# Substitutions in a minibinder against ribosomal protein uL24

The target was bacterial uL24, a protein of the large ribosomal subunit.

Target sequence: MFIKKGDKVVVITGKDKGKVGTVIEAQPKKDRVVVEGVNIIKKHVKNSQDAPQGGIVEKEAAIHVSNVMLQDPETGKPTRVGFETRDGKKVRISKKSGKEI

The site took in target residues Phe2, Ile12 and Asp31, the stretch from His64 to Met69, a loop and strand from Pro78 to Thr85, and the nearby Lys90, Lys95 and Lys96.

The binder was an 80-residue helical miniprotein, starting from: SEEDEREELDYLIYEALSILKHLYGERGGLSRREAYRAYEEFVEILGDDDDEDDPVFRRFLAEMNENFDAYYEDIKREFQ

The two are predicted to dock like this:
Amino acid sequence: MFIKKGDKVVVITGKDKGKVGTVIEAQPKKDRVVVEGVNIIKKHVKNSQDAPQGGIVEKEAAIHVSNVMLQDPETGKPTRVGFETRDGKKVRISKKSGKEI
Amino acid sequence: SEEDEREELDYLIYEALSILKHLYGERGGLSRREAYRAYEEFVEILGDDDDEDDPVFRRFLAEMNENFDAYYEDIKREFQ
Repeated sequence: MFIKKGDKVVVITGKDKGKVGTVIEAQPKKDRVVVEGVNIIKKHVKNSQDAPQGGIVEKEAAIHVSNVMLQDPETGKPTRVGFETRDGKKVRISKKSGKEI
Repeated sequence: SEEDEREELDYLIYEALSILKHLYGERGGLSRREAYRAYEEFVEILGDDDDEDDPVFRRFLAEMNENFDAYYEDIKREFQ
């Protein structure tokens, strides 16, 4: 999977189209990511040590990576990603700006 | 470099097909026309400024259009 935890992404389809967020969890075996502020669901949780009073909480649910593109660091727009070798290592670059992602 | 451009091309094709496969599964199938429209929408998102001079982008468009029927049939078979 190309997208990593910590990447900034733009949602390009679905109910959250246009939202920007940071990947807080990557699920490479499923091609899914959890993006901060994206795909918020209401989940009924039982009383537990993590939620002693229980009730309804909101949390980000995972989305398929096809729903997002990496964000260009200069323009904030979704961008195609290219590859370059810089200082002997391969890096990801934004095709919109040429900046390293 | 030529290797970097090939990797970029392969990734673009992978992304386009991943979008089509995901959408195909999500909607319980797509007609050829619906699949092609989804591909066009992805291309509209990718295309910014005059990227027509980008040889990798031009090759991506050419390969997708030349092989679209074959890709679509492969996707259909995957979900049968």

All structures and binding effects here came from computation, not from measurement. In each round, a script made substitutions in the best sequence so far, which I'll call the working design. The starting binder could not be placed on the target with confidence.

## Round 1: E8D+L46Y+D51E

These changed binder Glu8 in helix 1, Leu46 in helix 2 and Asp51 in a loop, none with assignable contacts. In the prediction, the variant seemed to bind less strongly than the start and was dropped. It had no reliable placement either, so contacts could not explain the loss.

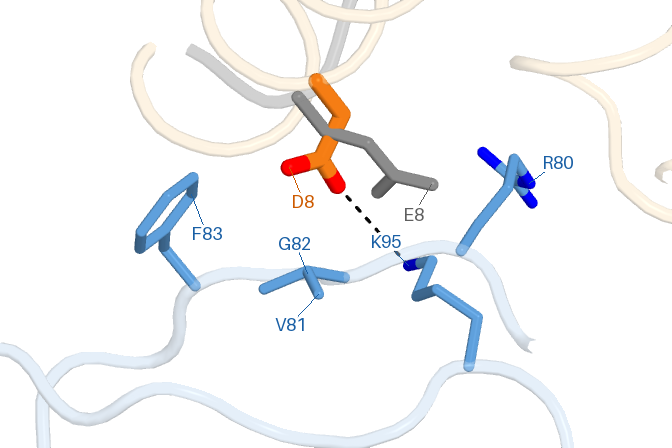
E8D, with the old side chain in gray, the new one in orange, and target residues including Arg80, Phe83 and Lys95 in blue. Only one of the repeated predictions is pictured each time, with dashes for its possible hydrogen bonds; the text counts only contacts that most of the models share.

## Round 2: D4V

Binder Asp4 in helix 1, with no known partner, became valine. The predicted outcome was a loss of affinity. Placement stayed uncertain, though valine's branched side chain is generally a mediocre fit for a helix.

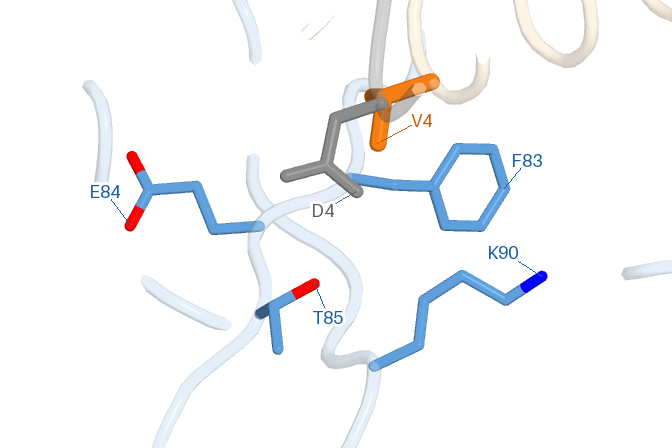
D4V near target Phe83, Glu84, Thr85 and Lys90.

## Round 3: D4M+E7M

Methionines replaced binder Asp4 and Glu7, two helix 1 acids without defined contacts. The pair was likely neutral for predicted binding and was not kept. Trading these charges for flexible hydrophobic chains produced no dependable pose.

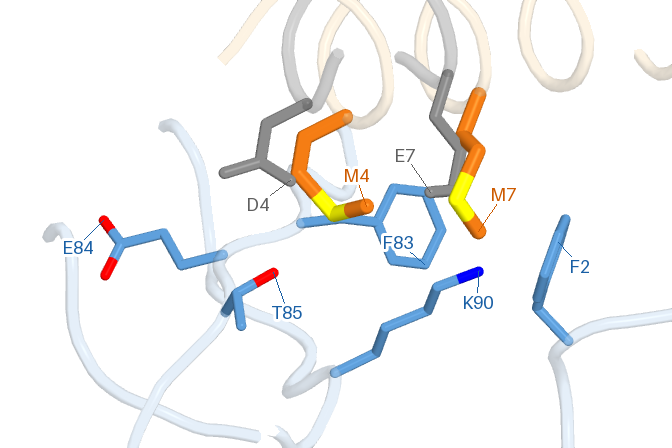
D4M+E7M near target Phe2, Phe83 and Lys90.

## Round 4: D49A

Binder Asp49, a loop residue with no established partner, was trimmed to alanine. For modelled binding, this was inconsequential, and the starting sequence stayed. There was still no trustworthy interface to interpret.

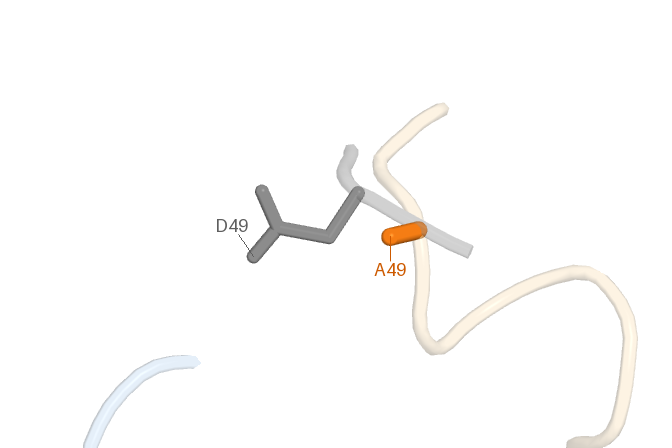
D49A, with no target residue close enough to draw.

## Round 5: D4N+G47K

Binder Asp4 became its neutral amide and Gly47 in helix 2 became lysine; neither had assignable contacts. Introducing both gave an improvement in predicted binding, and this became the working design.

The binder now had a confident placement, with Asn4 against target Phe83 and Lys47 making no lasting contact. An amide may suit that aromatic neighbor better than a carboxylate, and replacing glycine may have steadied helix 2, but the two effects were not separated.

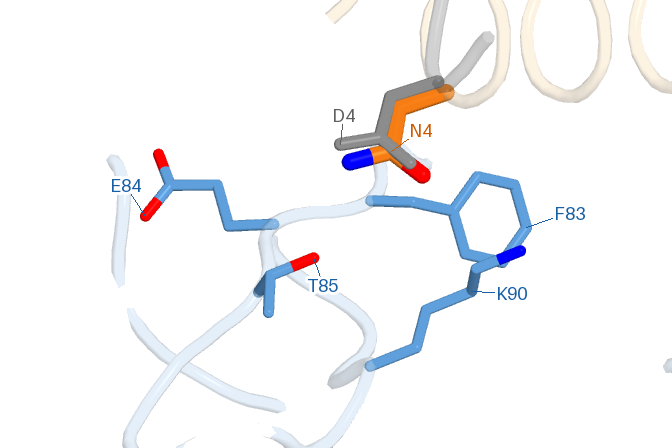
D4N near target Phe83, Glu84, Thr85 and Lys90.

## Round 6: E7Q+Y11F+F57M

Binder Glu7 lay against target Phe83 and formed a salt bridge with Lys90. Binder Tyr11 rested on target Phe2, and Phe57, in helix 3, on target Arg80. With all three replaced, the binder was expected to bind about as tightly, and the set was not kept.

Each new side chain retained its partners, with Gln7 hydrogen bonding to Lys90, which probably explains the tolerance. Contact with target Met69 passed from binder Leu46 to Ile45.

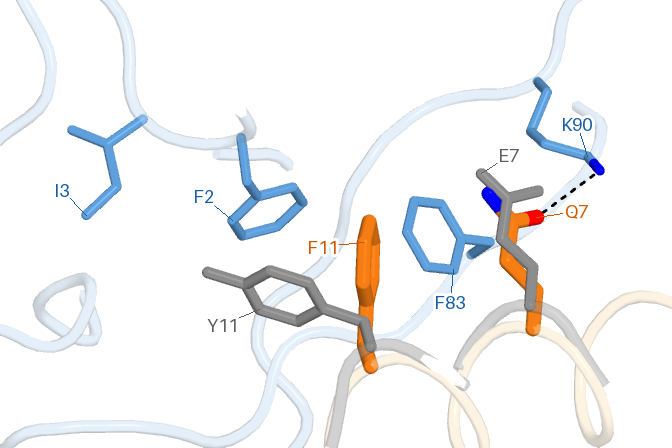
E7Q+Y11F near target Phe2, Ile3, Phe83 and Lys90.

## Round 7: E7D+L12F+E15P

All three sat in binder helix 1, where Glu7 met target Phe83 and Lys90, Leu12 leaned on target Arg80, and Glu15 grazed target Val68 and Met69. The modelled variant appeared to bind far less strongly than the working design.

It lost its defined placement. Proline is a natural suspect, since it interrupts helical hydrogen bonding, but the shorter Asp7 or bulkier Phe12 could have contributed.

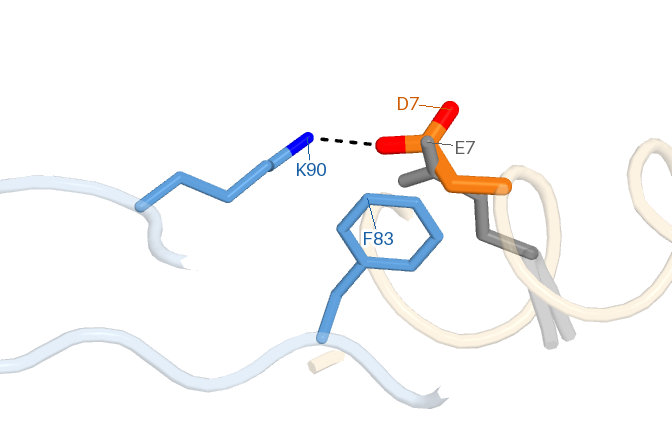
E7D near target Phe83 and Lys90.

## Round 8: E8K+Y11F+D49E

Binder Glu8 formed salt bridges with target Arg80 and Lys95, Tyr11 touched target Phe2, and Asp49 had no regular partner. The prediction was a large loss of affinity.

No reliable pose remained. Putting lysine beside two positive target residues was the likeliest cause, especially as Y11F had been tolerated in round 6, though E8K was not tested alone.

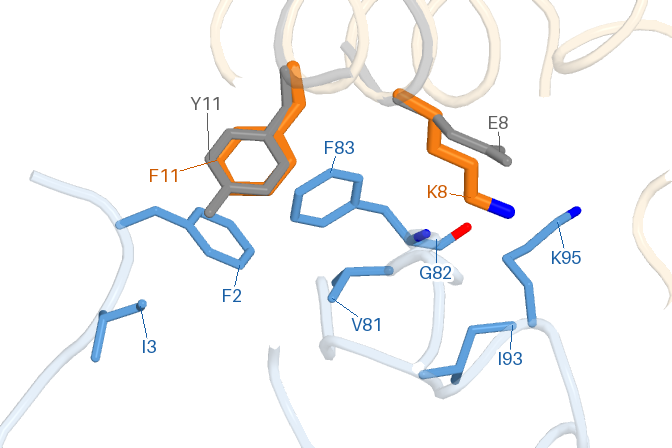
E8K+Y11F laid onto the earlier design's pose, near target Phe2, Val81, Phe83 and Lys95.

## Round 9: L46F+D49H

Binder Leu46 nestled against target Met69 and Arg80, while Asp49 made no persistent contact. Relative to the working design, the pair was likely detrimental to predicted binding.

Phe46 kept both partners and His49 found none. Binder Tyr14 gained a hydrogen bond to target Asp31, but Glu8 lost its salt bridge to target Arg80. The larger ring may have disturbed that arginine.

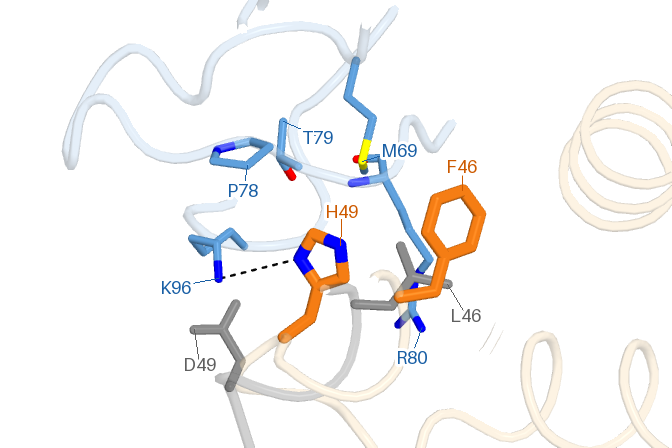
L46F+D49H near target Met69, Pro78, Thr79, Arg80 and Lys96.

## Round 10: E15L+D54L

Leucines replaced binder Glu15, which skimmed target Val68 and Met69, and loop residue Asp54, which paired with target Arg80 and Lys95. For computed binding, this was very harmful.

The binder could no longer be placed confidently. Losing an acid between two basic target residues is a plausible reason, although Leu15 may share the blame.

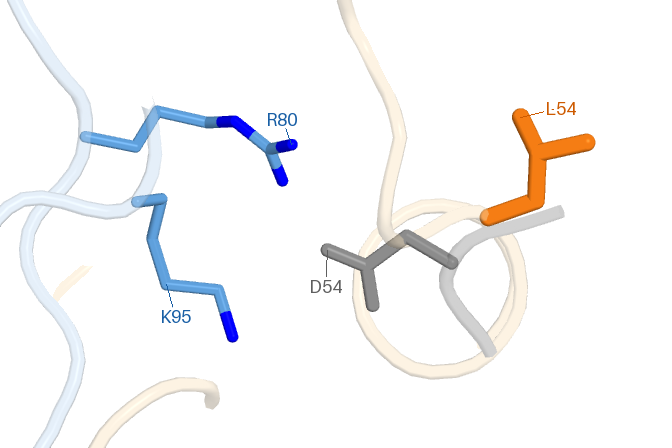
D54L near target Arg80 and Lys95.

## Round 11: E7F+D54Y

Aromatic rings replaced binder Glu7, the partner of target Phe83 and Lys90, and Asp54, the partner of target Arg80 and Lys95. Introducing them brought a steep decline in predicted binding.

The pose again became uncertain. Neither ring can form a salt bridge, so the binder probably lost charge pairing in two places at once.

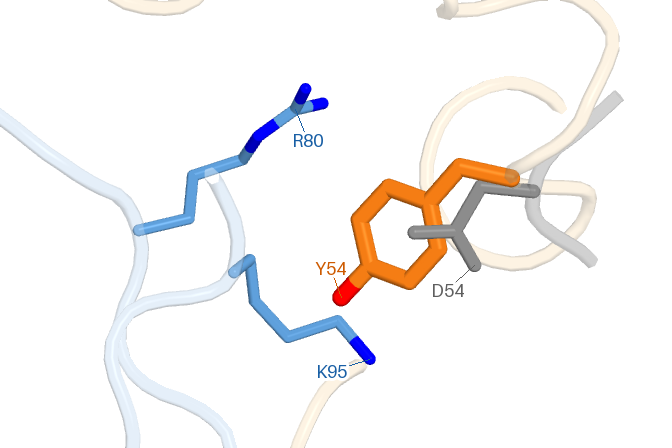
D54Y near target Arg80 and Lys95.

## Round 12: N4Q

Binder Asn4, resting on target Phe83, was lengthened by one methylene. With N4Q, the binder was expected to bind less tightly.

Confident placement disappeared even though the amide remained. This suggests that side-chain length mattered here as well as neutrality, consistent with valine and methionine having brought no gain earlier.

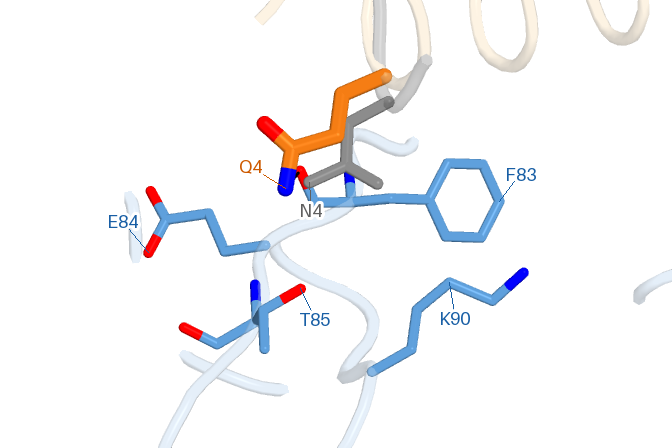
N4Q near target Phe83, Glu84, Thr85 and Lys90.

## Round 13: D49Q

Binder Asp49, still without a stable partner, became glutamine. The variant seemed, in the model, to bind about as strongly as the working design and was not kept.

Gln49 hydrogen bonded to the backbone of target Pro78 and touched Lys96. Binder Tyr11 and Tyr14 also gained contacts, while Phe57 came off target Arg80. The gains and the loss may have offset each other.

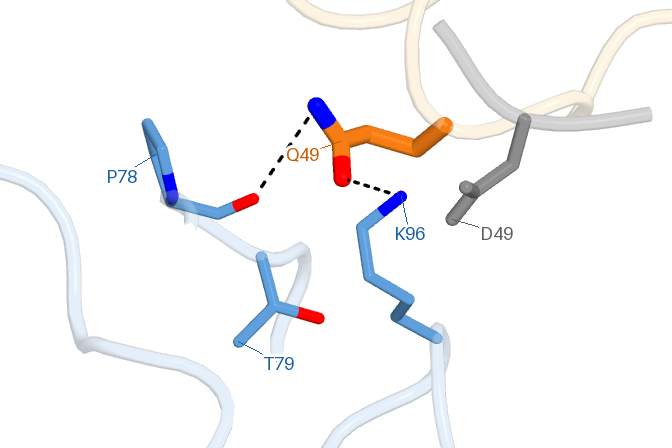
D49Q near target Pro78, Thr79 and Lys96.

## Round 14: E15Q+H22N+D50G

In binder helix 1, Glu15 only brushed target Val68 and Met69, and His22 lay against target His64. Asp50 in the binder's loop had no consistent contact. The predicted outcome was a gain of affinity, and all three were carried forward.

Gln15 hydrogen bonded to the backbones of target Ser66 and Val68, whereas Asn22 made only glancing contact and Gly50 nothing steady. Binder Tyr14 engaged target Asp31 and His64, and Asn4 bonded to the backbone of target Phe83. Unlike glutamate, glutamine can donate hydrogen bonds to backbone carbonyls, which offers a reasonable explanation, though it was not isolated.

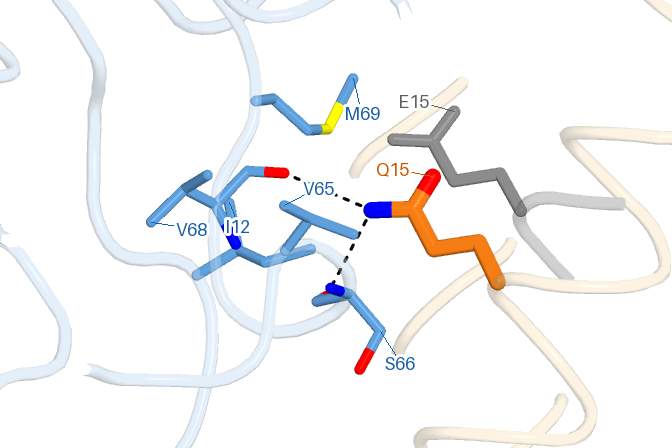
E15Q near target Ile12, Ser66, Val68 and Met69.

## Round 15: D49A

Binder Asp49, now next to Gly50 and just reaching target Lys96, became alanine. This was likely highly beneficial for predicted binding, and it joined the working design.

Ala49 settled against target Thr79, and its backbone hydrogen bonded to Thr79 and the Arg80 backbone. The backbones of binder Leu46 and Asp51 also bonded to Arg80, which gave up its salt bridge to binder Asp54. A small, uncharged side chain apparently let the loop lie close to the target. The same substitution was neutral in round 4, so its value seems to have depended on the intervening changes.

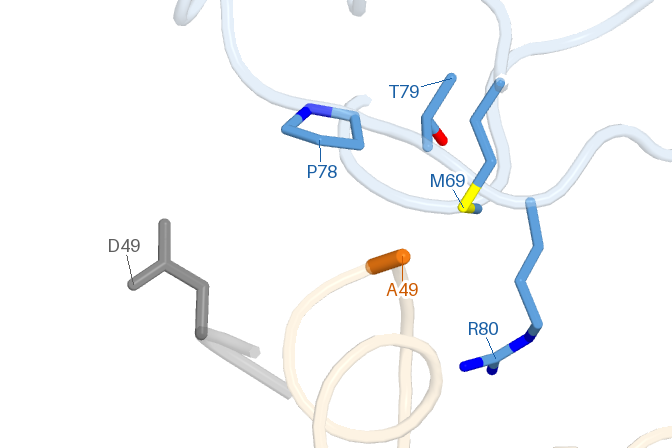
D49A, with the earlier binder laid onto the variant's pose, near target Met69, Pro78, Thr79 and Arg80.

## Round 16: A49H+D54Q+F57Y

Binder Ala49 held target Thr79 and Arg80, Asp54 paired with target Lys95, and Phe57 rested on target Arg80. For modelled binding, replacing the three was severely harmful.

His49 lay against target Lys77, Pro78 and Lys96 without alanine's backbone bonds. Gln54 touched Lys95 with no salt bridge, Tyr57 scarcely reached Arg80, and binder Leu46 lost its bond to that arginine. The loss probably reflected this combined loosening.

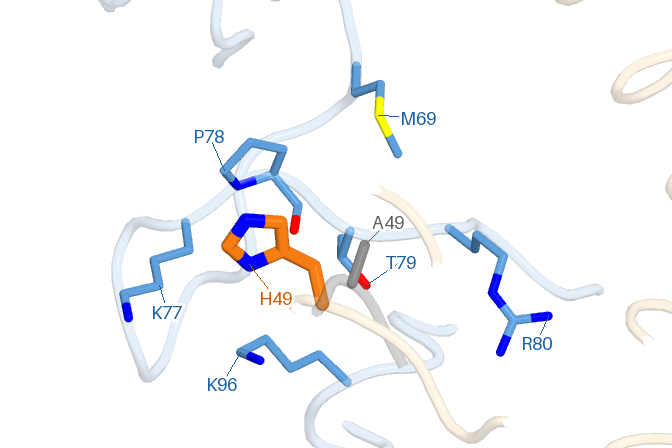
A49H near target Lys77, Pro78, Thr79, Arg80 and Lys96.

## Round 17: Y14N

Binder Tyr14 in helix 1 hydrogen bonded to target Asp31 and His64 and lay against the histidine. Introducing asparagine gave no real shift in predicted binding, and tyrosine stayed.

Asn14 made no sustained contact. Tyrosine's bonds may have added little because water can satisfy the same polar groups.

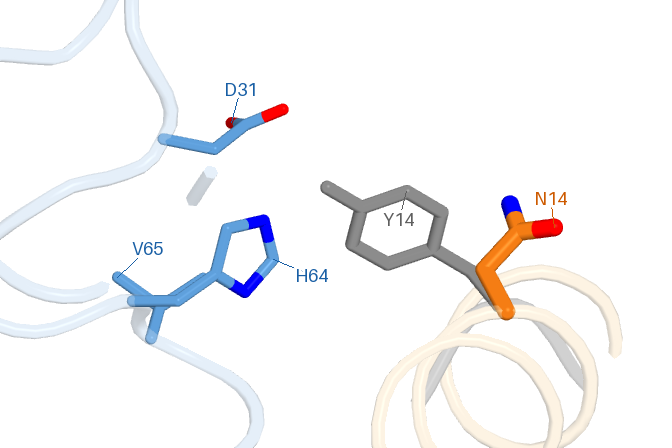
Y14N near target Asp31, His64 and Val65.

## Round 18: F42A

Binder Phe42 in helix 2 sat against target Ile12. With F42A, the binder was expected to bind about as tightly, and the working design was unchanged.

Ala42 lost that contact, and several helix 1 contacts rearranged. The ring may have been dispensable because binder Ile45 also covered Ile12.

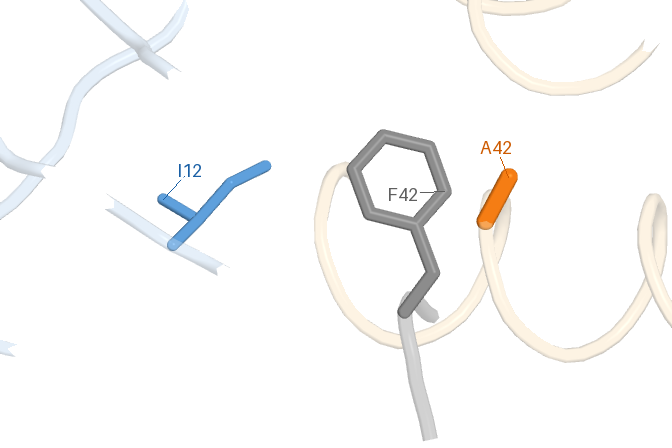
F42A near target Ile12.

## Round 19: L46E

Binder Leu46 pressed against target Met69 and Arg80, with its backbone bonded to the arginine. Relative to the working design, glutamate was likely detrimental to predicted binding.

Glu46 kept those contacts, but binder Gln15 lost its hold on target Ser66, which binder Ile19 now touched. A carboxylate beside hydrophobic Met69 may have cost more in desolvation than it gained from Arg80.

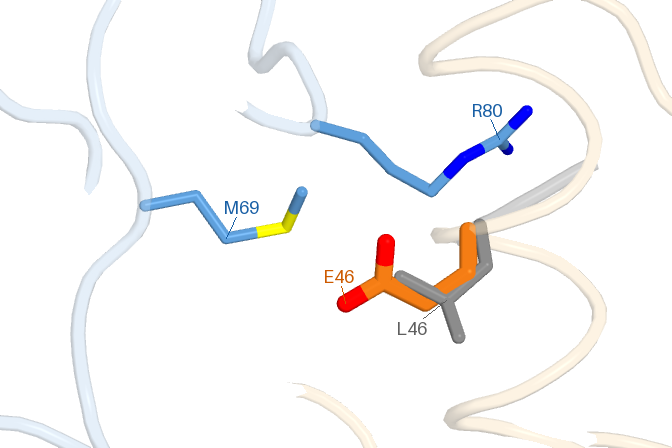
L46E near target Met69 and Arg80.

## The final design: D4N+E15Q+H22N+G47K+D49A+D50G

The best design was the one from round 15, with a confidently modelled interface and far better predicted binding than the start.

Final sequence: SEENEREELDYLIYQALSILKNLYGERGGLSRREAYRAYEEFVEILKDAGDEDDPVFRRFLAEMNENFDAYYEDIKREFQ

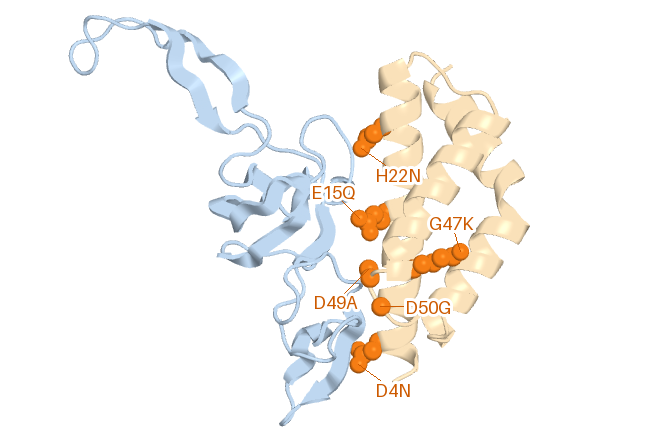
The final complex, with the target in pale blue, the binder in pale orange, and side chains that differ from the start as orange spheres.

## What this target wants from a binder

The predictions favored acids facing the target's basic residues: binder Glu7 at target Lys90, and Glu8 and Asp54 at target Lys95. Every variant that altered position 8 or 54 fared worse, although always alongside other substitutions. Position 7 tolerated a glutamine that kept a hydrogen bond.

They also favored uncharged residues where the binder approached the target's backbone: Asn4 by target Phe83, Gln15 by target Ser66 and Val68, and Ala49 by target Thr79 and Arg80. Alanine gave the clearest single gain, but only in a binder that already had a defined pose and the neighboring Gly50.

For packing, leucine at binder position 46, against target Met69 and Arg80, was preferred to glutamate and, less certainly, to phenylalanine. Binder Leu12 and Phe57 also flanked Arg80, while Tyr11 covered target Phe2 and Ile45 covered target Ile12. The rings of binder Tyr14 and Phe42 could each be removed at little predicted cost.

On these predictions, the things to avoid are proline within helix 1, a positive charge at position 8, loss of the acid at 54, valine or glutamine at 4, and an acid at 46. Position 49 is best kept small once its loop lies against the target.